# A minibinder against the ATP-binding domain of DeaD

The binder covered a largely nonpolar stretch of helix and strand, bordered by charged residues, on the helicase ATP-binding domain of the ATP-dependent RNA helicase DeaD from Escherichia coli. All structures and effects on binding were computed, not measured.

Target sequence: IPHLLNGRDVLGMAQTGSGKTAAFSLPLLQNLDPELKAPQILVLAPTRELAVQVAEAMTDFSKHMRGVNVVALYGGQRYDVQLRALRQGPQIVVGTPGRLLDHLKRGTLDLSKLSGLVLDEADEMLRMGFIEDVETIMAQIPEGHQTALFSATMPEAIRRITRRFMKEPQEV

Starting 82-residue minibinder: SHLSKESQRTFKAMLRLLLRLVEALPDTPENRRVAAAIREAIRIVESGRGSRQAMWERISELAEDVLRLLREDREARAAAQQ

The two are predicted to dock like this:
């Protein structure tokens, strides 16, 4: 199974858009097991709008892959709607940190099969006060996953995350 | 500078996925232009020329083009159903 950039974690210091996030997720889609109905790719985004945009892009890119489902999870949705979507076994989960952490705490989201994590607009997640939630989520992911972090700026709080959670990341 | 064999495999796989998506769309001049750009990027990756950074930027541009084409096709098909 090919790894994104030799299996190394990736650090992208550029203004992001849905295309860049989706492009860096493409190798993860190639490695996805459609028959494993559990989260394999997780994308963290700072806002509902970005989470929806990224989920739509990944749905479009995976449209030809039979049995692959993408779900967007963010605050303001009813939990019963989200639980029904999660029972379908989506392999790709995109969401905002607070709602994702709520699902982890409730046991309705299980990251034990995760192979890829994408942090989109990490500096914006810091500005919105999500960094502690992000760190809590990252601490629950099994070893051996690949992390990609994208941020337009790299303030010290984000640099600490790269040092703590990423291993010799490739800067792109 | 040049790309490692692992980078070449990874970038080629990404570009082939994009190409399949465009080839499934109607045969229009714009879709042909984007498909041609993807094929040229594949040739560059296969040559090993360039840097990882330059190829990531190129793939990002092509992915955005493909996403736009997919959205336009979805909208055109929805309009035709009305």
């Amino acid at each position: 199974i090919p790894h994104l950039l030799n299996g190394r974690d990736v650090l992208g210091m550029a203004q992001t858009g849905s295309g860049k996030t989706a492009a860096f997720s493409l190798p993860l889609l190639q490695n996805l097991d459609p028959e494993l109905k559990a989260p394999q790719i997780l994308v963290l985004a700072p806002t509902r709008e970005l989470a929806v945009q990224v989920a739509e892009a990944m749905t479009d890119f995976s449209k030809h892959m039979r049995g692959v489902n993408v779900v967007a999870l963010y605050g303001g949705q009813r939990y019963d709607v989200q639980l029904r979507a999660l029972r379908q076994g989506p392999q790709i989960v995109v969401g905002t940190p607070g709602r994702l952490l709520d699902h982890l705490k409730r046991g309705t989201l299980d990251l034990s099969k995760l192979s890829g994590l994408v942090l989109d607009e990490a500096d914006e997640m810091l500005r919105m006060g999500f960094i502690e939630d992000v760190e809590t989520i990252m601490a629950q992911i099994p070893e051996g996953h690949q992390t990609a972090l994208f941020s337009a700026t790299m303030p010290e709080a984000i640099r600490r995350i790269t040092r703590r959670f990423m291993k010799e990341p490739q800067e792109v | 500078s040049h790309l490692s064999k692992e980078s070449q495999r990874t970038f080629k796989a990404m570009l082939r996925l994009l190409l399949r998506l465009v080839e499934a769309l109607p045969d229009t001049p714009e879709n042909r232009r984007v498909a041609a750009a993807i094929r040229e990027a594949i040739r560059i990756v296969e040559s090993g020329r360039g840097s990882r950074q330059a190829m990531w930027e190129r793939i990002s541009e092509l992915a955005e083009d493909v996403l736009r084409l997919l959205r336009e096709d979805r909208e055109a098909r929805a309009a035709a159903q009305q």

Binder helix 1 initially lay against target L26, P27 and F61, while helix 3 ran from target F24 and V172 past G19 to D60. Each variant was made from the baseline, the best design up to that point.

## 1. Positions 14, 16 and 57

With M to P at position 14, R to E at position 16 and E to D at position 57, the variant was predicted to bind more tightly and became the baseline. Binder P14 kept methionine's contact with target L26 but lost P27, and E16 stayed off the interface. Binder D57 formed a new salt bridge with target K20, and binder W56 reached target A23. The charge pair plausibly helped, although no mutation was isolated.

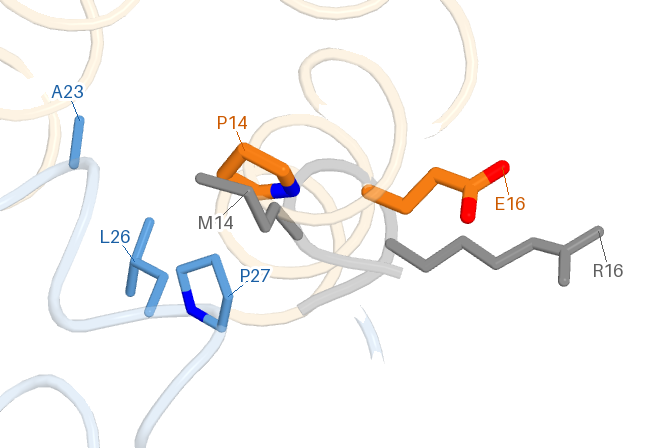
M to P at position 14 and R to E at position 16, with old side chains gray, new ones orange and target A23, L26 and P27 blue. In every panel, a dashed line is a polar contact in that particular model; some don't hold up in repeat predictions, and the text doesn't count them.

## 2. Position 64

E to Q at position 64 left predicted binding about unchanged, and the baseline stood. Glutamine still rested on target G19 but lost glutamate's hydrogen bonds to target S18 and the G19 backbone, suggesting that they offered little net benefit.

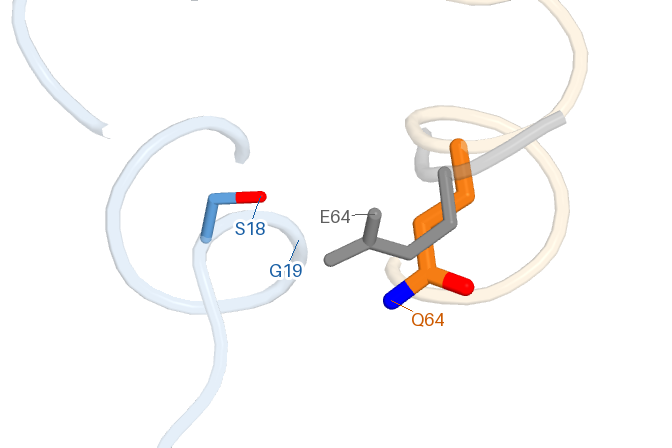
E to Q at position 64, beside target S18 and G19.

## 3. Positions 64, 67 and 70

Combining E to I at position 64, L to A at position 67 and L to I at position 70 greatly underperformed in silico. No reliable complex emerged. In the baseline, binder L67 and L70 both covered target F61, so alanine may have left that ring exposed.

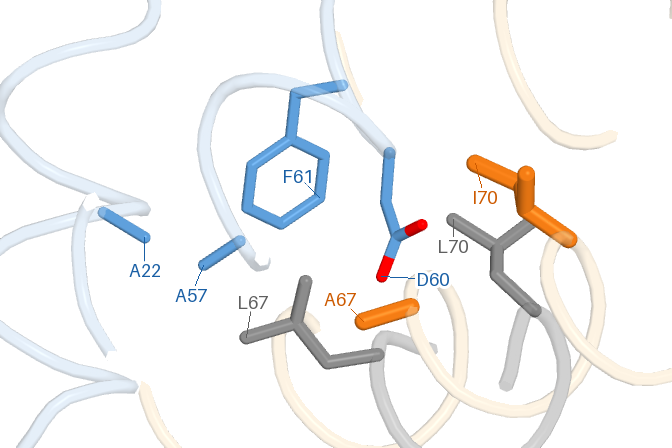
L to A at position 67 and L to I at position 70, near target A57, D60 and F61.

## 4. Positions 14, 59 and 74

P to D at position 14, I to L at position 59 and R to Q at position 74 made binding far less likely, by the model, and left the binder's placement uncertain. Binder P14 and I59 had touched target L26 and A23, respectively. Introducing charge on that nonpolar patch could have been costly, as could removing the salt bridge from binder R74 to target D60.

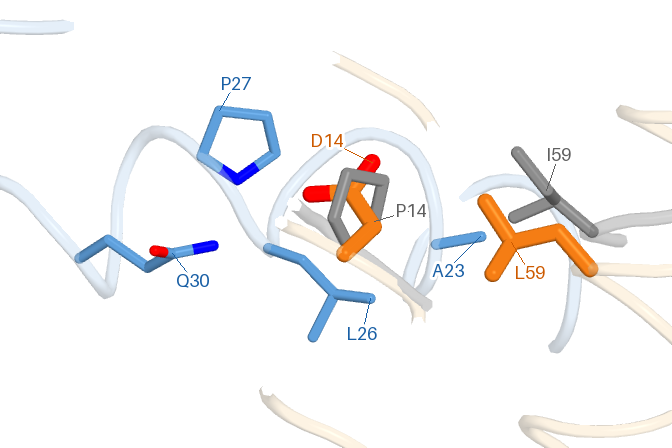
P to D at position 14 and I to L at position 59, near target A23, L26 and P27.

## 5. Positions 21, 59 and 70

A variant carrying L to M at position 21, I to F at position 59 and L to I at position 70 was predicted to bind more weakly and was set aside. The binder shifted: its M21 added target L26, F59 stayed on target A23, and E6 paired with target R8. However, position 70 lost target F61 and binder P14 lost target L26, which perhaps outweighed the gains.

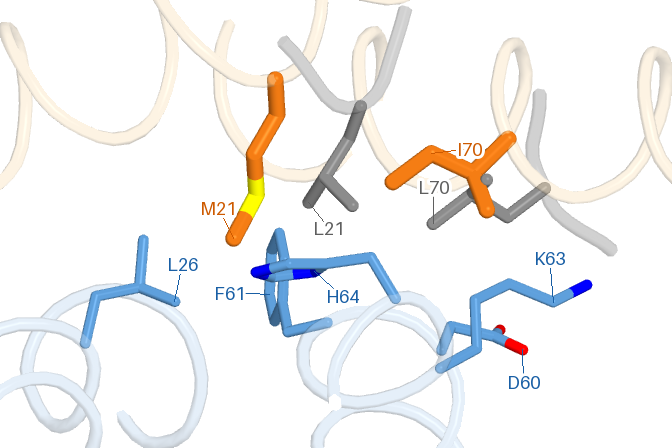
L to M at position 21 and L to I at position 70, with target L26, D60 and F61.

## 6. Positions 6, 21 and 64

After E to M at position 6, L to W at position 21 and E to K at position 64, predicted binding was much weaker, with no dependable arrangement of the chains. Methionine could not reproduce the hydrogen bond from binder E6 to target N6, and tryptophan may have been too bulky for leucine's place against target F61.

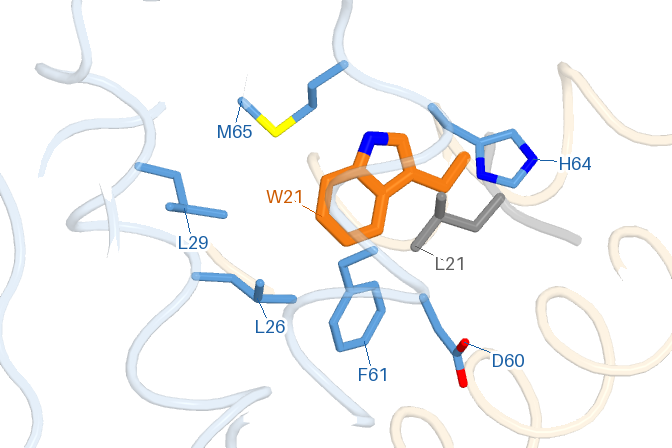
L to W at position 21, among target L26, F61 and H64.

## 7. Positions 6, 64 and 67

E to Y at position 6, E to D at position 64 and L to A at position 67 underperformed by a wide margin in silico. The new contacts could not be established. As in variant 3, shortening binder L67 probably sacrificed packing against target A57 and F61, although position 64 changed both times.

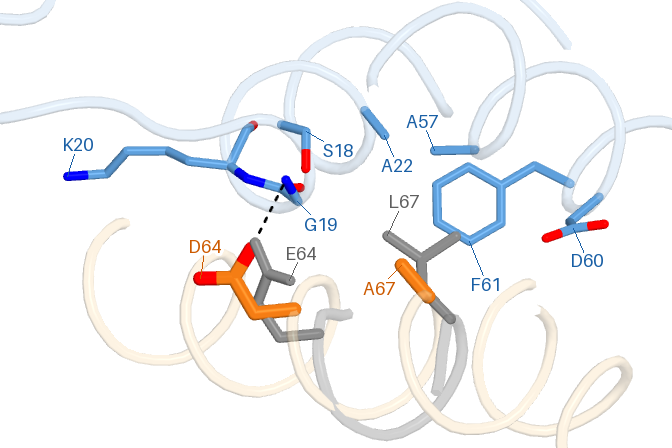
E to D at position 64 and L to A at position 67, near target G19, A57 and F61.

## 8. Positions 13, 21 and 71

By the model, A to D at position 13, L to A at position 21 and R to Q at position 71 left the design less likely to bind. Positions 13 and 71 made no lasting target contact before or after. Binder A21 still met target F61, but a methyl group presumably buried less of the ring than leucine had.

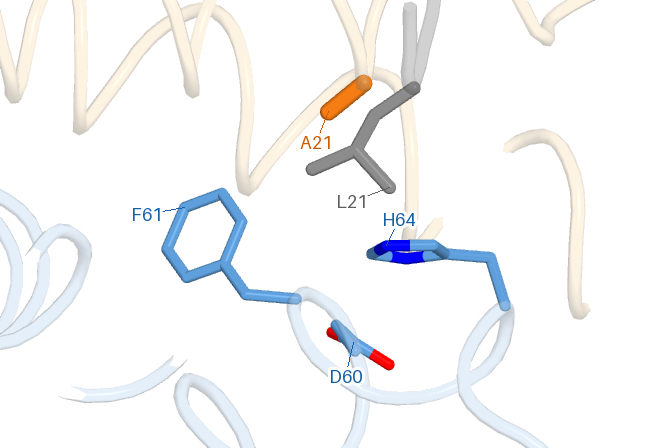
L to A at position 21, beside target D60, F61 and H64.

## 9. Positions 6, 63 and 64

The variant with E to D at position 6, A to R at position 63 and E to A at position 64 was predicted to bind far more weakly and could not be placed with confidence. Binder A63 had only grazed target F61, yet there may have been no room for a long, charged arginine. Alanine at 64 also lacked the group that had hydrogen-bonded to target S18 and G19.

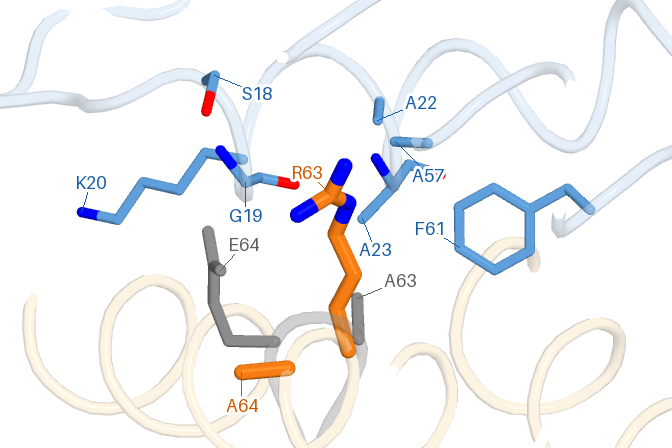
A to R at position 63 and E to A at position 64, near target S18, G19 and F61.

## 10. Positions 18, 57 and 64

L to N at position 18, D to E at position 57 and E to R at position 64 sharply underperformed in silico, yielding no trustworthy structure. Polar asparagine likely suited target L26 and F61 less than leucine had. The other mutations may have disturbed the salt bridge to target K20 and brought a like charge near that lysine.

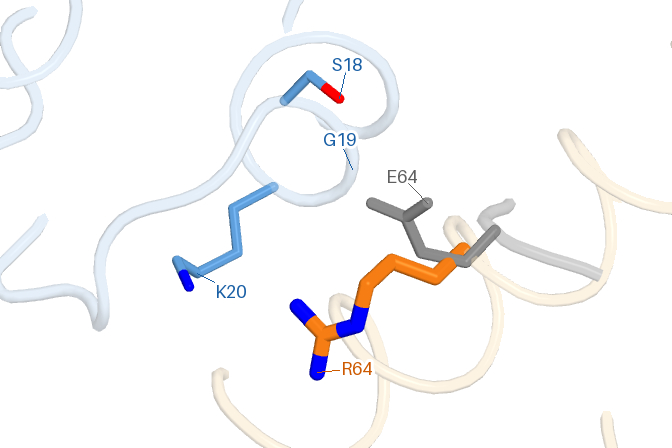
E to R at position 64, with target S18, G19 and K20.

## 11. Position 64

On its own, E to L at position 64 outperformed the baseline in silico and was carried forward. Leucine gave up the hydrogen bonds but remained against target G19. Elsewhere, the binder A13 backbone hydrogen-bonded to target Q30, and binder L21 and W56 reached target K63 and L4, respectively. Nonpolar contact apparently sufficed at 64, and these distant adjustments may have contributed.

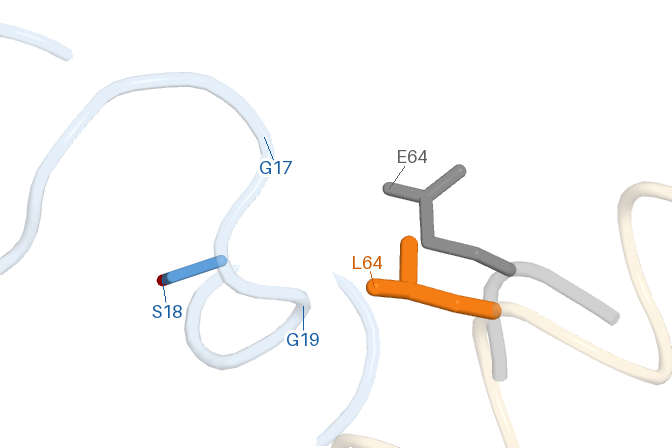
E to L at position 64, beside target G17, S18 and G19.

## 12. Positions 53, 63 and 70

Q to K at position 53, A to P at position 63 and L to K at position 70 gave a design much less likely to bind, by the model. Its binding mode was unresolved. Proline may have distorted helix 3 where alanine had skimmed target A22, A23, L26 and F61, while the lysines replaced neutral residues contacting target V172 and D60.

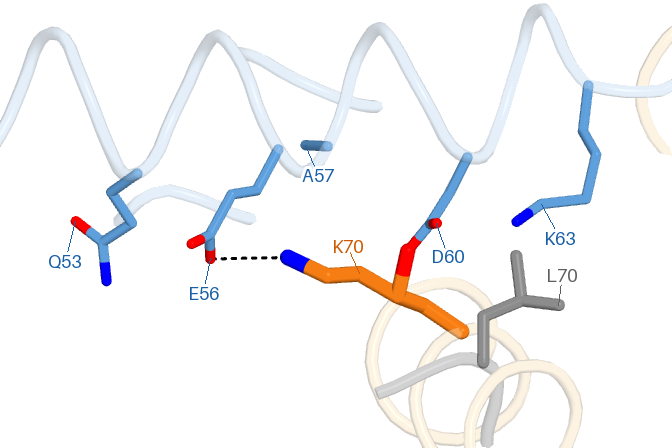
L to K at position 70, near target E56, D60 and K63.

## 13. Positions 10, 17 and 60

T to I at position 10, L to M at position 17 and S to G at position 60 tightened predicted binding, and all were retained. The binder shifted. Where threonine had scarcely reached the target, isoleucine nestled against target L5, F24, Q170 and V172. Binder M17 added target Q30, whereas G60 only brushed target G19 and K20. Binder F11 gained target F24, P14 moved from target L26 to A23, and A13 lost its hydrogen bond. Nonpolar burial around position 10 was a plausible, unisolated cause.

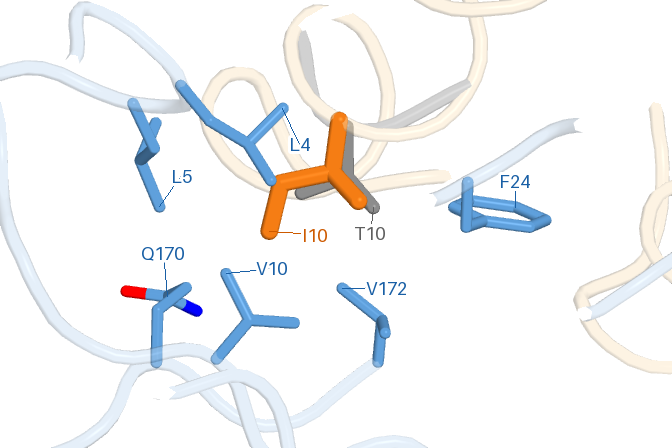
T to I at position 10, with the old binder laid onto the new pose, near target L5, F24, Q170 and V172.

## 14. Positions 17, 64 and 72

With M to A at position 17, L to E at position 64 and E to Q at position 72, the design was more likely to bind, by the model, and replaced the baseline. Binder A17 kept target L26 but lost Q30, E64 only lightly touched target S18 and G19, and position 72 remained outside the interface. These contacts did not explain the gain.

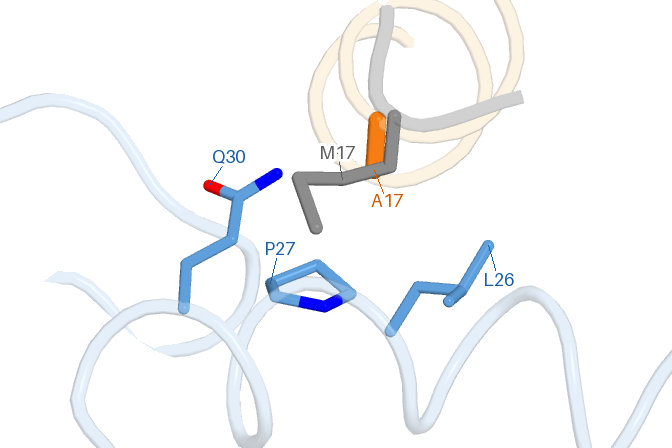
M to A at position 17, beside target L26, P27 and Q30.

## 15. Positions 7, 52 and 56

S to A at position 7, R to N at position 52 and W to F at position 56 together outperformed in silico and were kept. Position 7 remained marginal, and binder N52 preserved arginine's contact with target V172. Phenylalanine retained tryptophan's contacts with target G12, A14, F24 and F150 and added V172, so the smaller ring may have fitted this surface better.

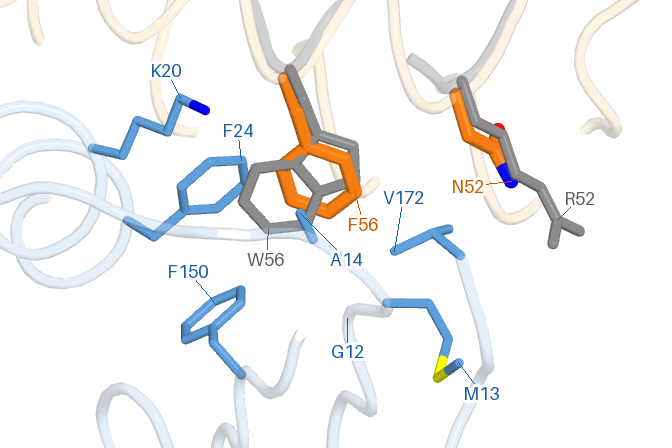
W to F at position 56 and R to N at position 52, with target G12, A14, F24, F150 and V172.

## The resulting design and the target's preferences

Variant 15 was the best design, predicted to bind far more tightly than the starting one, and its modelled interface was confident.

Final sequence: SHLSKEAQRIFKAPLEALLRLVEALPDTPENRRVAAAIREAIRIVESGRGSNQAMFDRIGELAEDVLRLLRQDREARAAAQQ

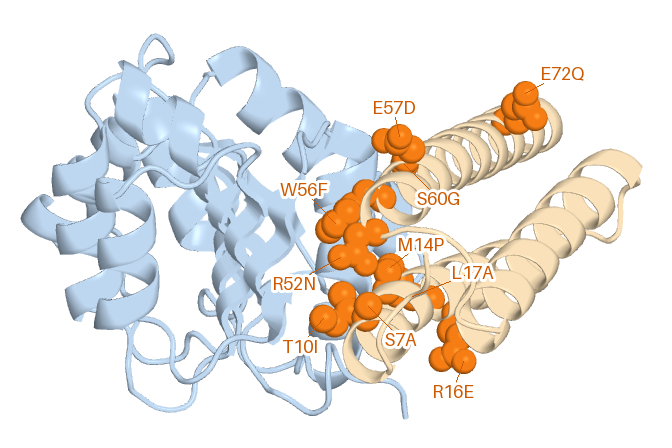
The final complex, with the target pale blue, the binder pale orange and side chains that differ from the start as orange spheres.

The predictions favored nonpolar coverage of two regions. Binder I10, F11, P14, F56 and I59 covered the surface around target F24 and V172, while binder L18, L21, L67 and L70 surrounded target F61. Complementary charges bordered these patches, with binder D57 at target K20 and binder R71 and R74 at target D60. Small residues served at positions 17, 60 and 63, and position 64 accepted glutamate, glutamine or leucine.

The predictions disfavored variants that replaced the leucines around target F61, put aspartate at 14, placed arginine or proline at 63, or put a positive charge at 64. Each came with other mutations, so these remained inferred cautions.